Side-chain substitutions in an antibody Fv directed at a Mut7-C domain-containing protein

A loop rich in glycine and small polar residues offers a binder few large side chains to grip. Its exposed backbone needs hydrogen-bond partners once water is displaced, while the nonpolar residues around it need a close fit. This was the problem posed by a ubiquitin Mut7-C domain-containing protein from Bacillota, of which the sequence below may be one domain. All structures were predicted, and every effect on binding was a model's judgment of the interface rather than a measurement.

Target sequence: MKVEVRVFSGLESYIPGTTFGQIIPVPITEGLTGRELLTKLNIPEDKVHTFLVNGIHKDFAVILNDGDRVSLFPAVAGG

Starting Fv: VH: EVQLVESGGGLVQPGGSLRLSCAASGYTISTYFMHWVRQAPGKGLEWVGYNMLRLDITNYNEKFKGRFTISSDKSKNTAYLQMNSLRAEDTAVYYCSRQGGSKGFDYWGQGTLVTVSS VL: DIQMTQSPSSLSASVGDRVTITCRASQAIEIILAWYQQKPGKAPKLLIYSASSLETGVPSRFSGSGSGTDFTLTISSLQPEDFATYYCQESFSTEYTFGQGTKVEIK

Predicted complex (target, then binder):
Amino acid sequence: MKVEVRVFSGLESYIPGTTFGQIIPVPITEGLTGRELLTKLNIPEDKVHTFLVNGIHKDFAVILNDGDRVSLFPAVAGG
Amino acid sequence: EVQLVESGGGLVQPGGSLRLSCAASGYTISTYFMHWVRQAPGKGLEWVGYNMLRLDITNYNEKFKGRFTISSDKSKNTAYLQMNSLRAEDTAVYYCSRQGGSKGFDYWGQGTLVTVSS
Amino acid sequence: DIQMTQSPSSLSASVGDRVTITCRASQAIEIILAWYQQKPGKAPKLLIYSASSLETGVPSRFSGSGSGTDFTLTISSLQPEDFATYYCQESFSTEYTFGQGTKVEIK
Repeated sequence: MKVEVRVFSGLESYIPGTTFGQIIPVPITEGLTGRELLTKLNIPEDKVHTFLVNGIHKDFAVILNDGDRVSLFPAVAGG
Repeated sequence: EVQLVESGGGLVQPGGSLRLSCAASGYTISTYFMHWVRQAPGKGLEWVGYNMLRLDITNYNEKFKGRFTISSDKSKNTAYLQMNSLRAEDTAVYYCSRQGGSKGFDYWGQGTLVTVSS
Repeated sequence: DIQMTQSPSSLSASVGDRVTITCRASQAIEIILAWYQQKPGKAPKLLIYSASSLETGVPSRFSGSGSGTDFTLTISSLQPEDFATYYCQESFSTEYTFGQGTKVEIK
């Protein structure tokens, strides 16, 4: 099972080698949550302002499915 | 300073196997994407695939899936390309390259030549 | 999956000329495109990333533009050391694709 992850606007620093917005095919296990995905990616939860699954904002507790498209956007100054 | 050095190229008969190595220095390979790119004589660049150890990701150009296996050894800071069932059309210079930061392929090795011929 | 088509396949130009090379993707790749220069007998060298960002140490006569499917590499004033083959490359999808290359010859 895997999800397609895209990281934006500085979050790529937690995944060295990632190009801004490129698709990263991350292996997952059945039942993995968004929060657990962030832990796997080594991205602190408090650095993620917007968490999209298939284009829709979701809570970090959401259970991810095979083939889900996950987009991560940072907290920004003044935001 | 980052350096990548390919080795293991040479002459091999059709149907044979060969393992290429990419020894990295100046950084730790496990947290970066390591790509293999090949170039047949007089031809363009062709992407083979990559490995990223930290996230357990390996992806291939579908053309090579099943015959080529990409792996890495963190303890030796070295990436590998295992090539099986080699054919004449696999004759090429094989490069390893790092996908660095938010940038493209910023460091390349010198290449190693693989010749598949009777 | 994504095909990258470069144009022209080759060109000849004089020192000082403005050179334009195009790259077309078979589907939208946003700005996730790089340009590489390769001189004979050498490994490729990164010139441009993210469609328009200049890599450190690359002369300012090189520039990139475009988004979506149509991208351009421009050399504003061709120099003798710019004799090389140029490749575009997308990294938007899970498989990566190089264009077929454009050979630039100096008269």

Numbering was sequential along each chain, and residues not marked heavy or light belong to the target. At the start, heavy Y32 and F33 rested on P16 and G17, while heavy R54, Q99 and G101 hydrogen-bonded to the backbone in and around that loop. Heavy L55 met L41, and heavy I57 and light T94 met P25. Light E30 formed a salt bridge with R6, and light F92 paired backbones with I23. This Fv was the first working design, and each mutant was made from and compared with the working design of the time.

The first mutant, heavy Y to A at position 32 and S to N at 102, was a poorer predicted binder. Alanine scarcely reached P16, where the tyrosine ring had rested, and asparagine stayed as loosely placed as serine. Heavy Q99 also lost its hydrogen bond to the G17 backbone.

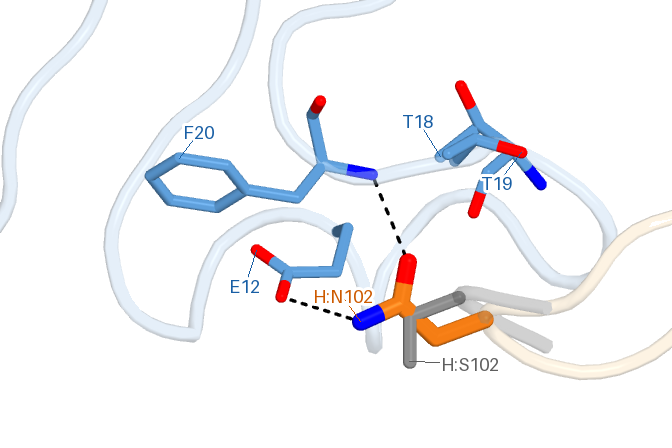
Heavy S to N at position 102 beside E12, T18, T19 and F20, with the old side chain gray, the new one orange and target residues blue. Dashes in these pictures mark polar contacts in a single prediction; the description keeps to bonds found in a majority of the models.

Heavy Y to R at position 32 and D to R at 56, with light F to L at 92, gave a large predicted loss. The model could not place this Fv reliably, so its contacts were unknown. One arginine replaced the ring against P16 and the other reversed a charge near P27.

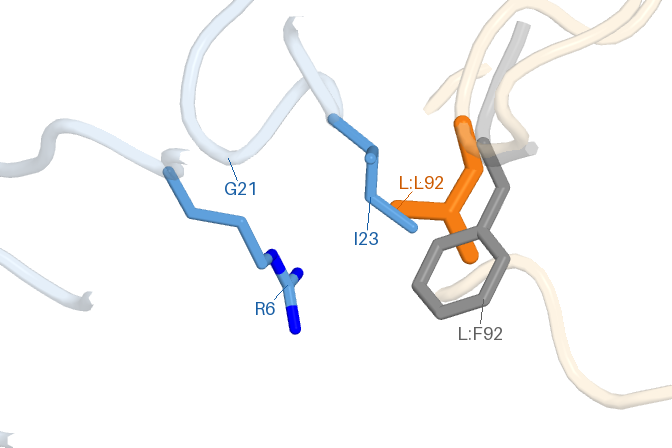
Light F to L at position 92, with R6, G21 and I23.

Light I to L at position 32, F to L at 92 and Y to Q at 96 were together computed to be favorable. Light L92 kept the backbone bond to I23 and added nonpolar contact with it. That may have offset light L32 leaving T19 while staying on G21, light Q96 giving up the hydrogen bond to Q22, and heavy G101 losing its bond to T18. This mutant became the working design.

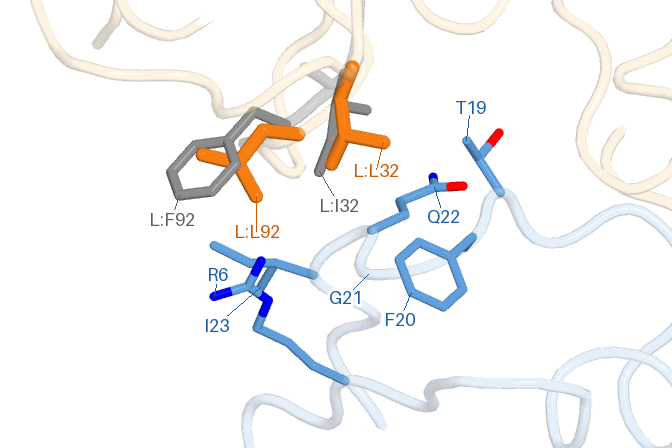
Light I to L at position 32 and F to L at 92, with R6 and T19 through I23.

Heavy F to Y at position 33, with light L to I at 32 and S to D at 91, was expected to reduce affinity sharply. No dependable complex emerged. Heavy F33 had lain against G17, T18 and I24, where an added hydroxyl might have been hard to accommodate, as might a new charge near T19 and Q22.

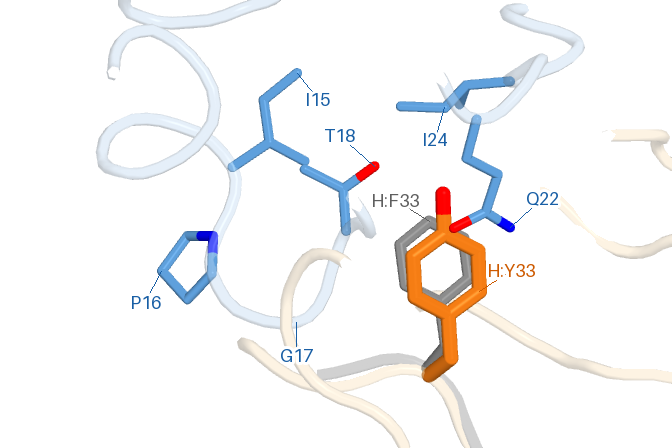
Heavy F to Y at position 33, laid onto the earlier design's pose, with I15 through T18, Q22 and I24.

With heavy M to Q at position 52 and R to Y at 54, the Fv was less likely to bind, by the model. Glutamine gained a hydrogen bond to the P16 backbone, and tyrosine traded arginine's bond to the Y14 backbone for contact with P16. Heavy F33 and L55 also gained contacts, but heavy Y32 left P16 and G17, and heavy I57 left P25.

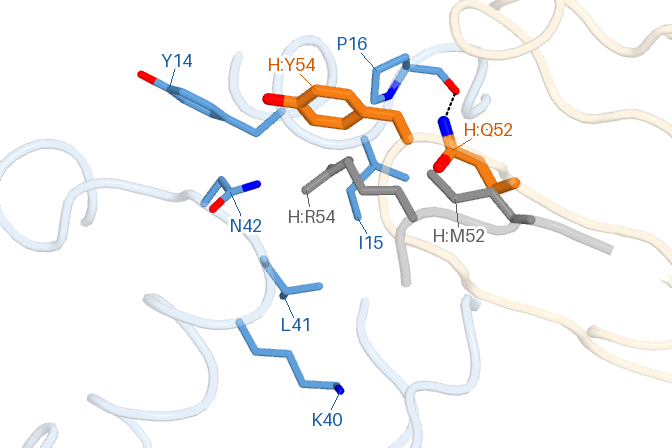
Heavy R to Y at position 54 and M to Q at 52, with Y14 through P16 and K40 through N42.

Heavy Y to F at position 32 and G to L at 100, with light S to N at 91, produced a far poorer predicted binder. Its position on the target was uncertain. Heavy G100 had sat beside G17, so leucine may have crowded the loop, although the other substitutions could also have been responsible.

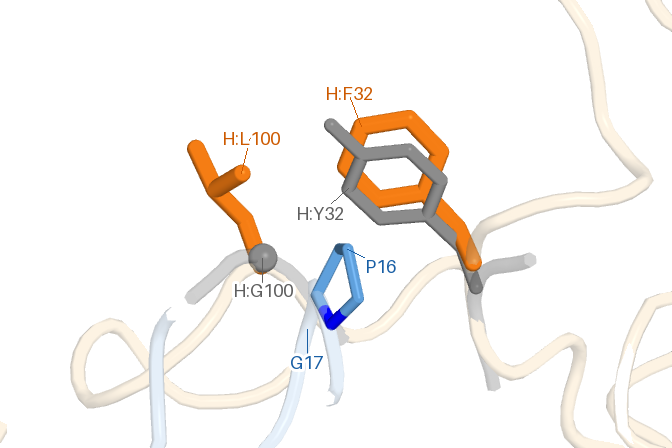
Heavy Y to F at position 32 and G to L at 100, with P16 and G17.

Substituting heavy Y to F at position 50, R to G at 54 and L to H at 55 was computed to be strongly unfavorable. The model found no convincing arrangement. Glycine removed the side chain that had bonded to Y14, and histidine put a polar ring where leucine had met L41.

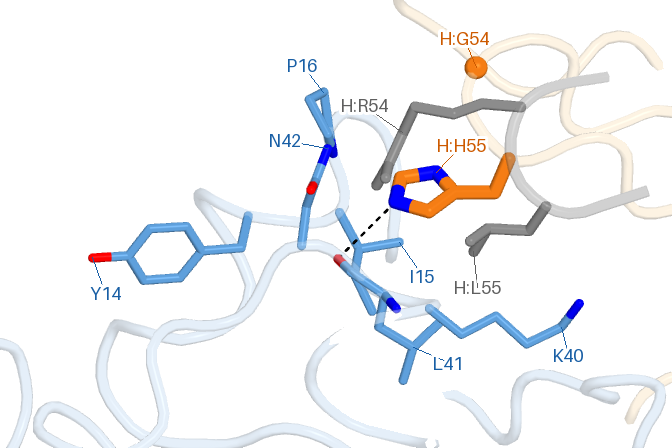
Heavy L to H at position 55 and R to G at 54, with Y14 through P16 and K40 through N42.

Heavy T to K at position 31 and S to N at 102 left predicted binding essentially unchanged. Lysine, like threonine, only grazed P16. Asparagine this time lay against T19 and F20 and hydrogen-bonded to E12 and the F20 backbone, but heavy F33 and Q99 lost close contact with G17, perhaps cancelling the benefit.

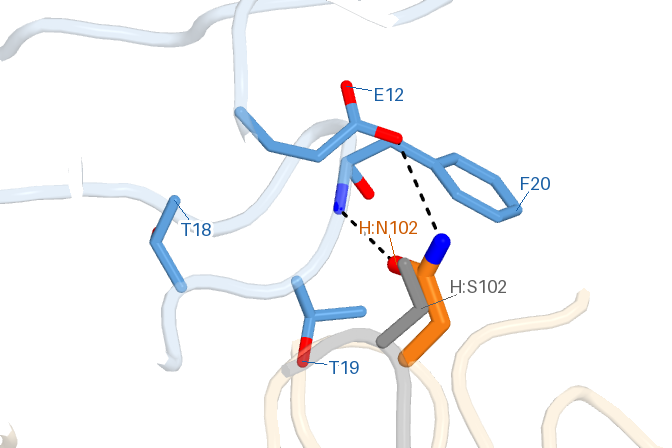
Heavy S to N at position 102, with E12, T18, T19 and F20.

Pairing heavy T to K at position 31 with M to Q at 52 brought a predicted loss. Lysine remained peripheral, and glutamine merely brushed I15 without bonding to P16. Heavy I57 slipped off P25, with no new contact to compensate.

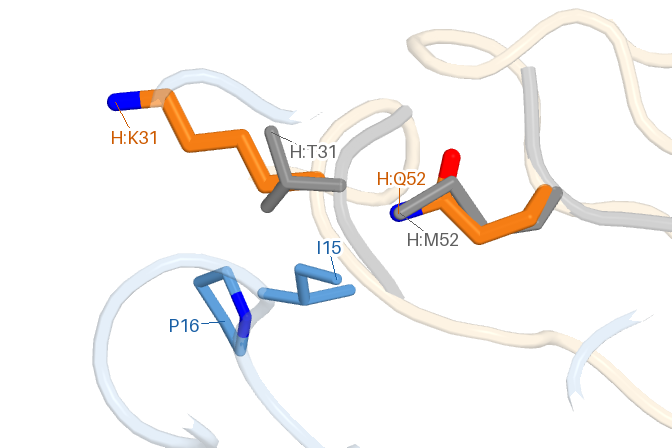
Heavy M to Q at position 52 and T to K at 31, with I15 and P16.

Heavy Y to A at position 32 and R to Y at 54 were expected to enhance affinity. Alanine largely vacated P16 and G17, while heavy Y54 settled on P16 in place of arginine's bond to Y14. Heavy M52 gained contact with I15, and heavy N59 reached K2 and P25, although heavy I57 left P25 and heavy Q99 loosened against G17. Each substitution had appeared in a poorer predicted binder, so they may have complemented each other, one ring taking over P16 from the other. Both were carried into the working design.

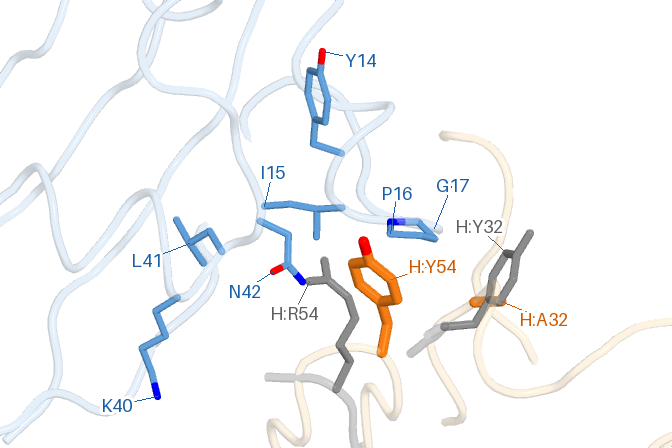
Heavy R to Y at position 54 and Y to A at 32, with Y14 through G17 and K40 through N42.

Heavy A to M at position 32, L to W at 55 and N to F at 59 made binding much less likely, by the model. Methionine added little, and phenylalanine replaced the hydrogen bond to K2 with nonpolar contact, while heavy M52 shifted from I15 to I24. Yet tryptophan spread across I15, P16 and L41 and bonded to the K40 backbone, so the contacts did not explain a loss this large.

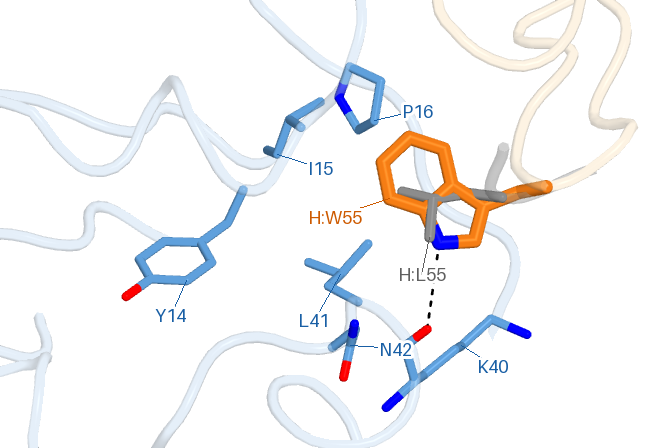
Heavy L to W at position 55, with Y14 through P16 and K40 through N42.

Heavy T to K at position 31, M to Q at 52 and G to A at 100 yielded a predicted gain. Lysine and alanine made only glancing contact, but glutamine exchanged methionine's contact with I15 for a hydrogen bond to the P16 backbone. Heavy F33 extended over I15 and P16, and heavy I57 met I24. The first two substitutions had been computed to be unfavorable earlier, so the difference could have come from heavy A100 or from the heavy A32 and Y54 now present. This became the working design.

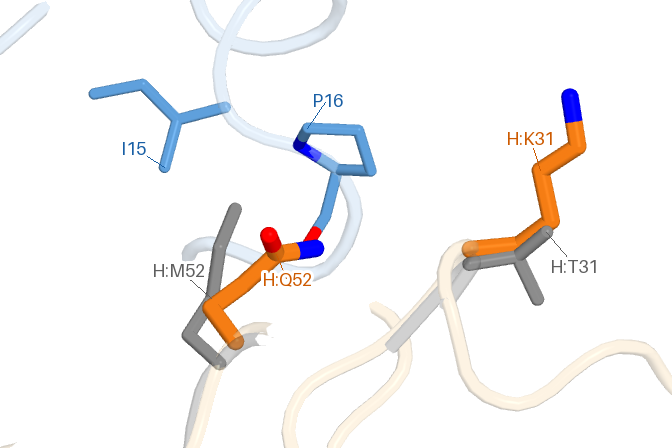
Heavy M to Q at position 52 and T to K at 31, with I15 and P16.

Heavy Y to R at position 50 and S to A at 102, with light S to R at 91, were computed to be highly unfavorable. The complex could not be modelled with confidence. All three original residues had been at the margins of contact, and long, charged arginines may have fitted poorly near I24 and P25 or T19 and Q22.

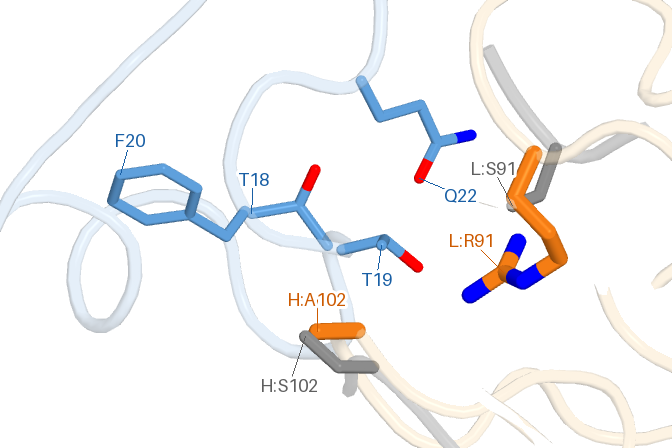
Heavy S to A at position 102 and light S to R at 91, laid onto the earlier design's pose, with T18 through F20 and Q22.

The mutant with heavy T to Y at position 58 and N to E at 59, plus light T to F at 94, was a poorer predicted binder. Glutamate formed a salt bridge with K2 but lost asparagine's hydrogen bond to the P25 backbone, plausibly because a carboxylate cannot donate one. Tyrosine stayed marginal to K2, and phenylalanine met P25 as threonine had.

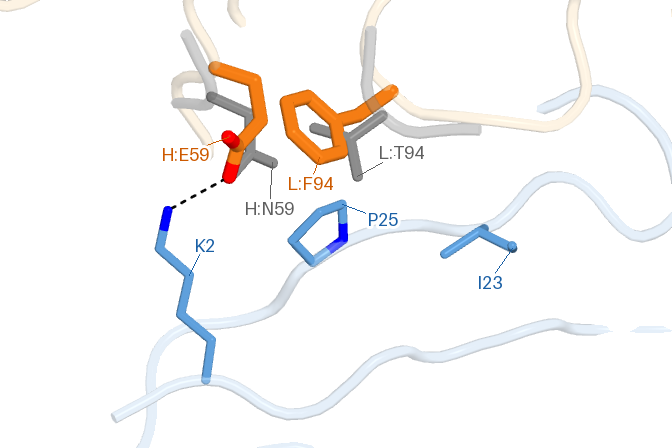
Heavy N to E at position 59 and light T to F at 94, with K2, I23 and P25.

Heavy K to Y at position 31, F to T at 33 and Q to P at 99 led to a steep predicted loss. No reliable placement was found. Threonine was probably too small to replace a ring spanning I15 through T18 and I24, and proline could not reproduce glutamine's hydrogen bonds to G17, T19 and Q22.

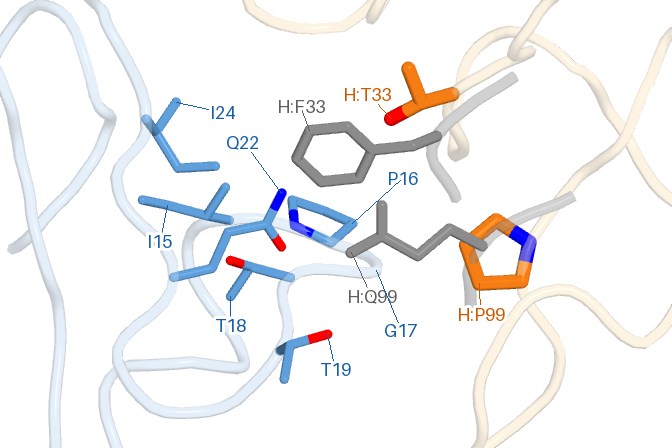
Heavy F to T at position 33 and Q to P at 99, laid onto the earlier design's pose, with I15 through T19, Q22 and I24.

Heavy F to L at position 33 and L to G at 55 were expected to reduce affinity greatly. The binding geometry was left unresolved. Both substitutions removed nonpolar surface, leucine lacking the broad face that had covered the loop and glycine offering no side chain to I15 and L41.

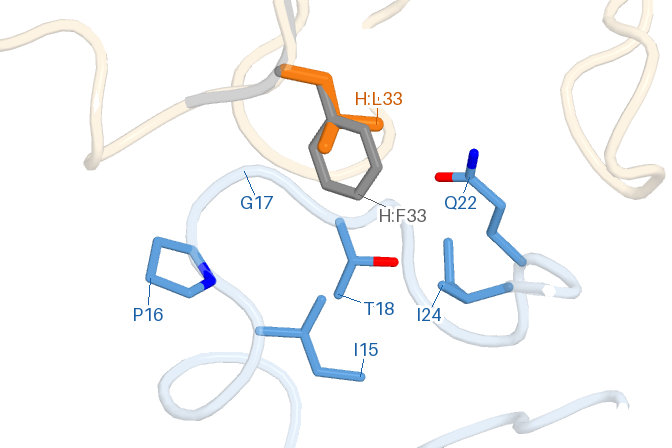
Heavy F to L at position 33, laid onto the earlier design's pose, with I15 through T18, Q22 and I24.

Light S to Y at position 91 and L to Y at 92 made a much poorer predicted binder. Light Y91 gained contact with T19, and light Y92 preserved leucine's interactions with I23. However, heavy N59 and G101 lost their bonds to the P25 and G17 backbones, suggesting that the added bulk disturbed the fit of the heavy chain.

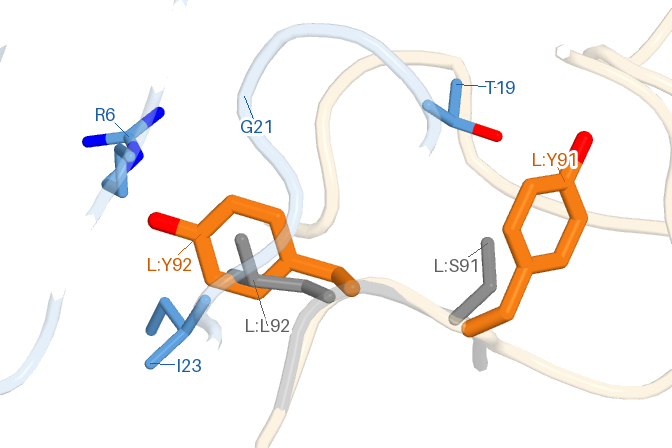
Light L to Y at position 92 and S to Y at 91, with R6, T19, G21 and I23.

The best design overall was the twelfth mutant, which differed from the start by heavy K31, A32, Q52, Y54 and A100 and light L32, L92 and Q96. It was a far better predicted binder than the starting Fv, although confidence in its modelled interface was only moderate.

Final Fv: VH: EVQLVESGGGLVQPGGSLRLSCAASGYTISKAFMHWVRQAPGKGLEWVGYNQLYLDITNYNEKFKGRFTISSDKSKNTAYLQMNSLRAEDTAVYYCSRQAGSKGFDYWGQGTLVTVSS VL: DIQMTQSPSSLSASVGDRVTITCRASQAIEILLAWYQQKPGKAPKLLIYSASSLETGVPSRFSGSGSGTDFTLTISSLQPEDFATYYCQESLSTEQTFGQGTKVEIK

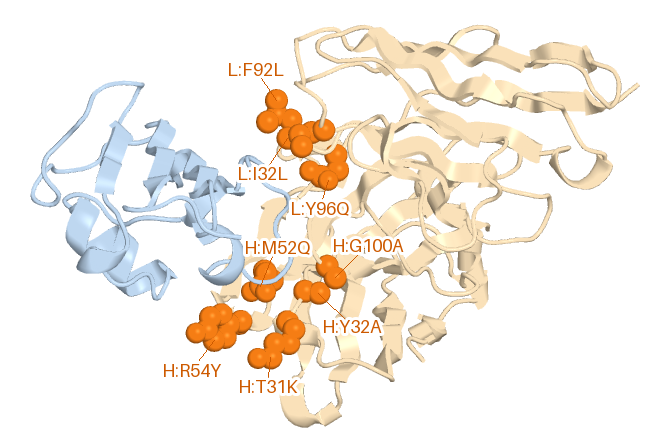
The whole final complex, with the target pale blue, the binder pale orange and side chains that differ from the start as orange spheres.

The predictions favored a binder that satisfied the target's exposed backbone and covered the nonpolar residues beside it. Neutral amides at heavy 52, 59 and 99 bonded to the backbone at P16, P25 and G17, the latter two also reaching K2 and T19 and Q22, respectively. Heavy G101 paired backbones with G17. Phenylalanine at heavy 33 covered the loop, and tyrosine at heavy 54 lay on P16 and bonded to N42, favored in combination with alanine at heavy 32. Aliphatic side chains suited heavy 55 against I15 and L41, heavy 57 against I24 and light 92 against I23, while light T94 met P25 and light E30 paired with R6.

The predictions argued against replacing heavy F33 or L55, or putting anything larger than serine at light 91. Every such mutant showed a large predicted loss, though always alongside other substitutions, so no single position could be held responsible. Extra bulk or a new salt bridge brought no predicted gain where existing backbone hydrogen bonds were lost.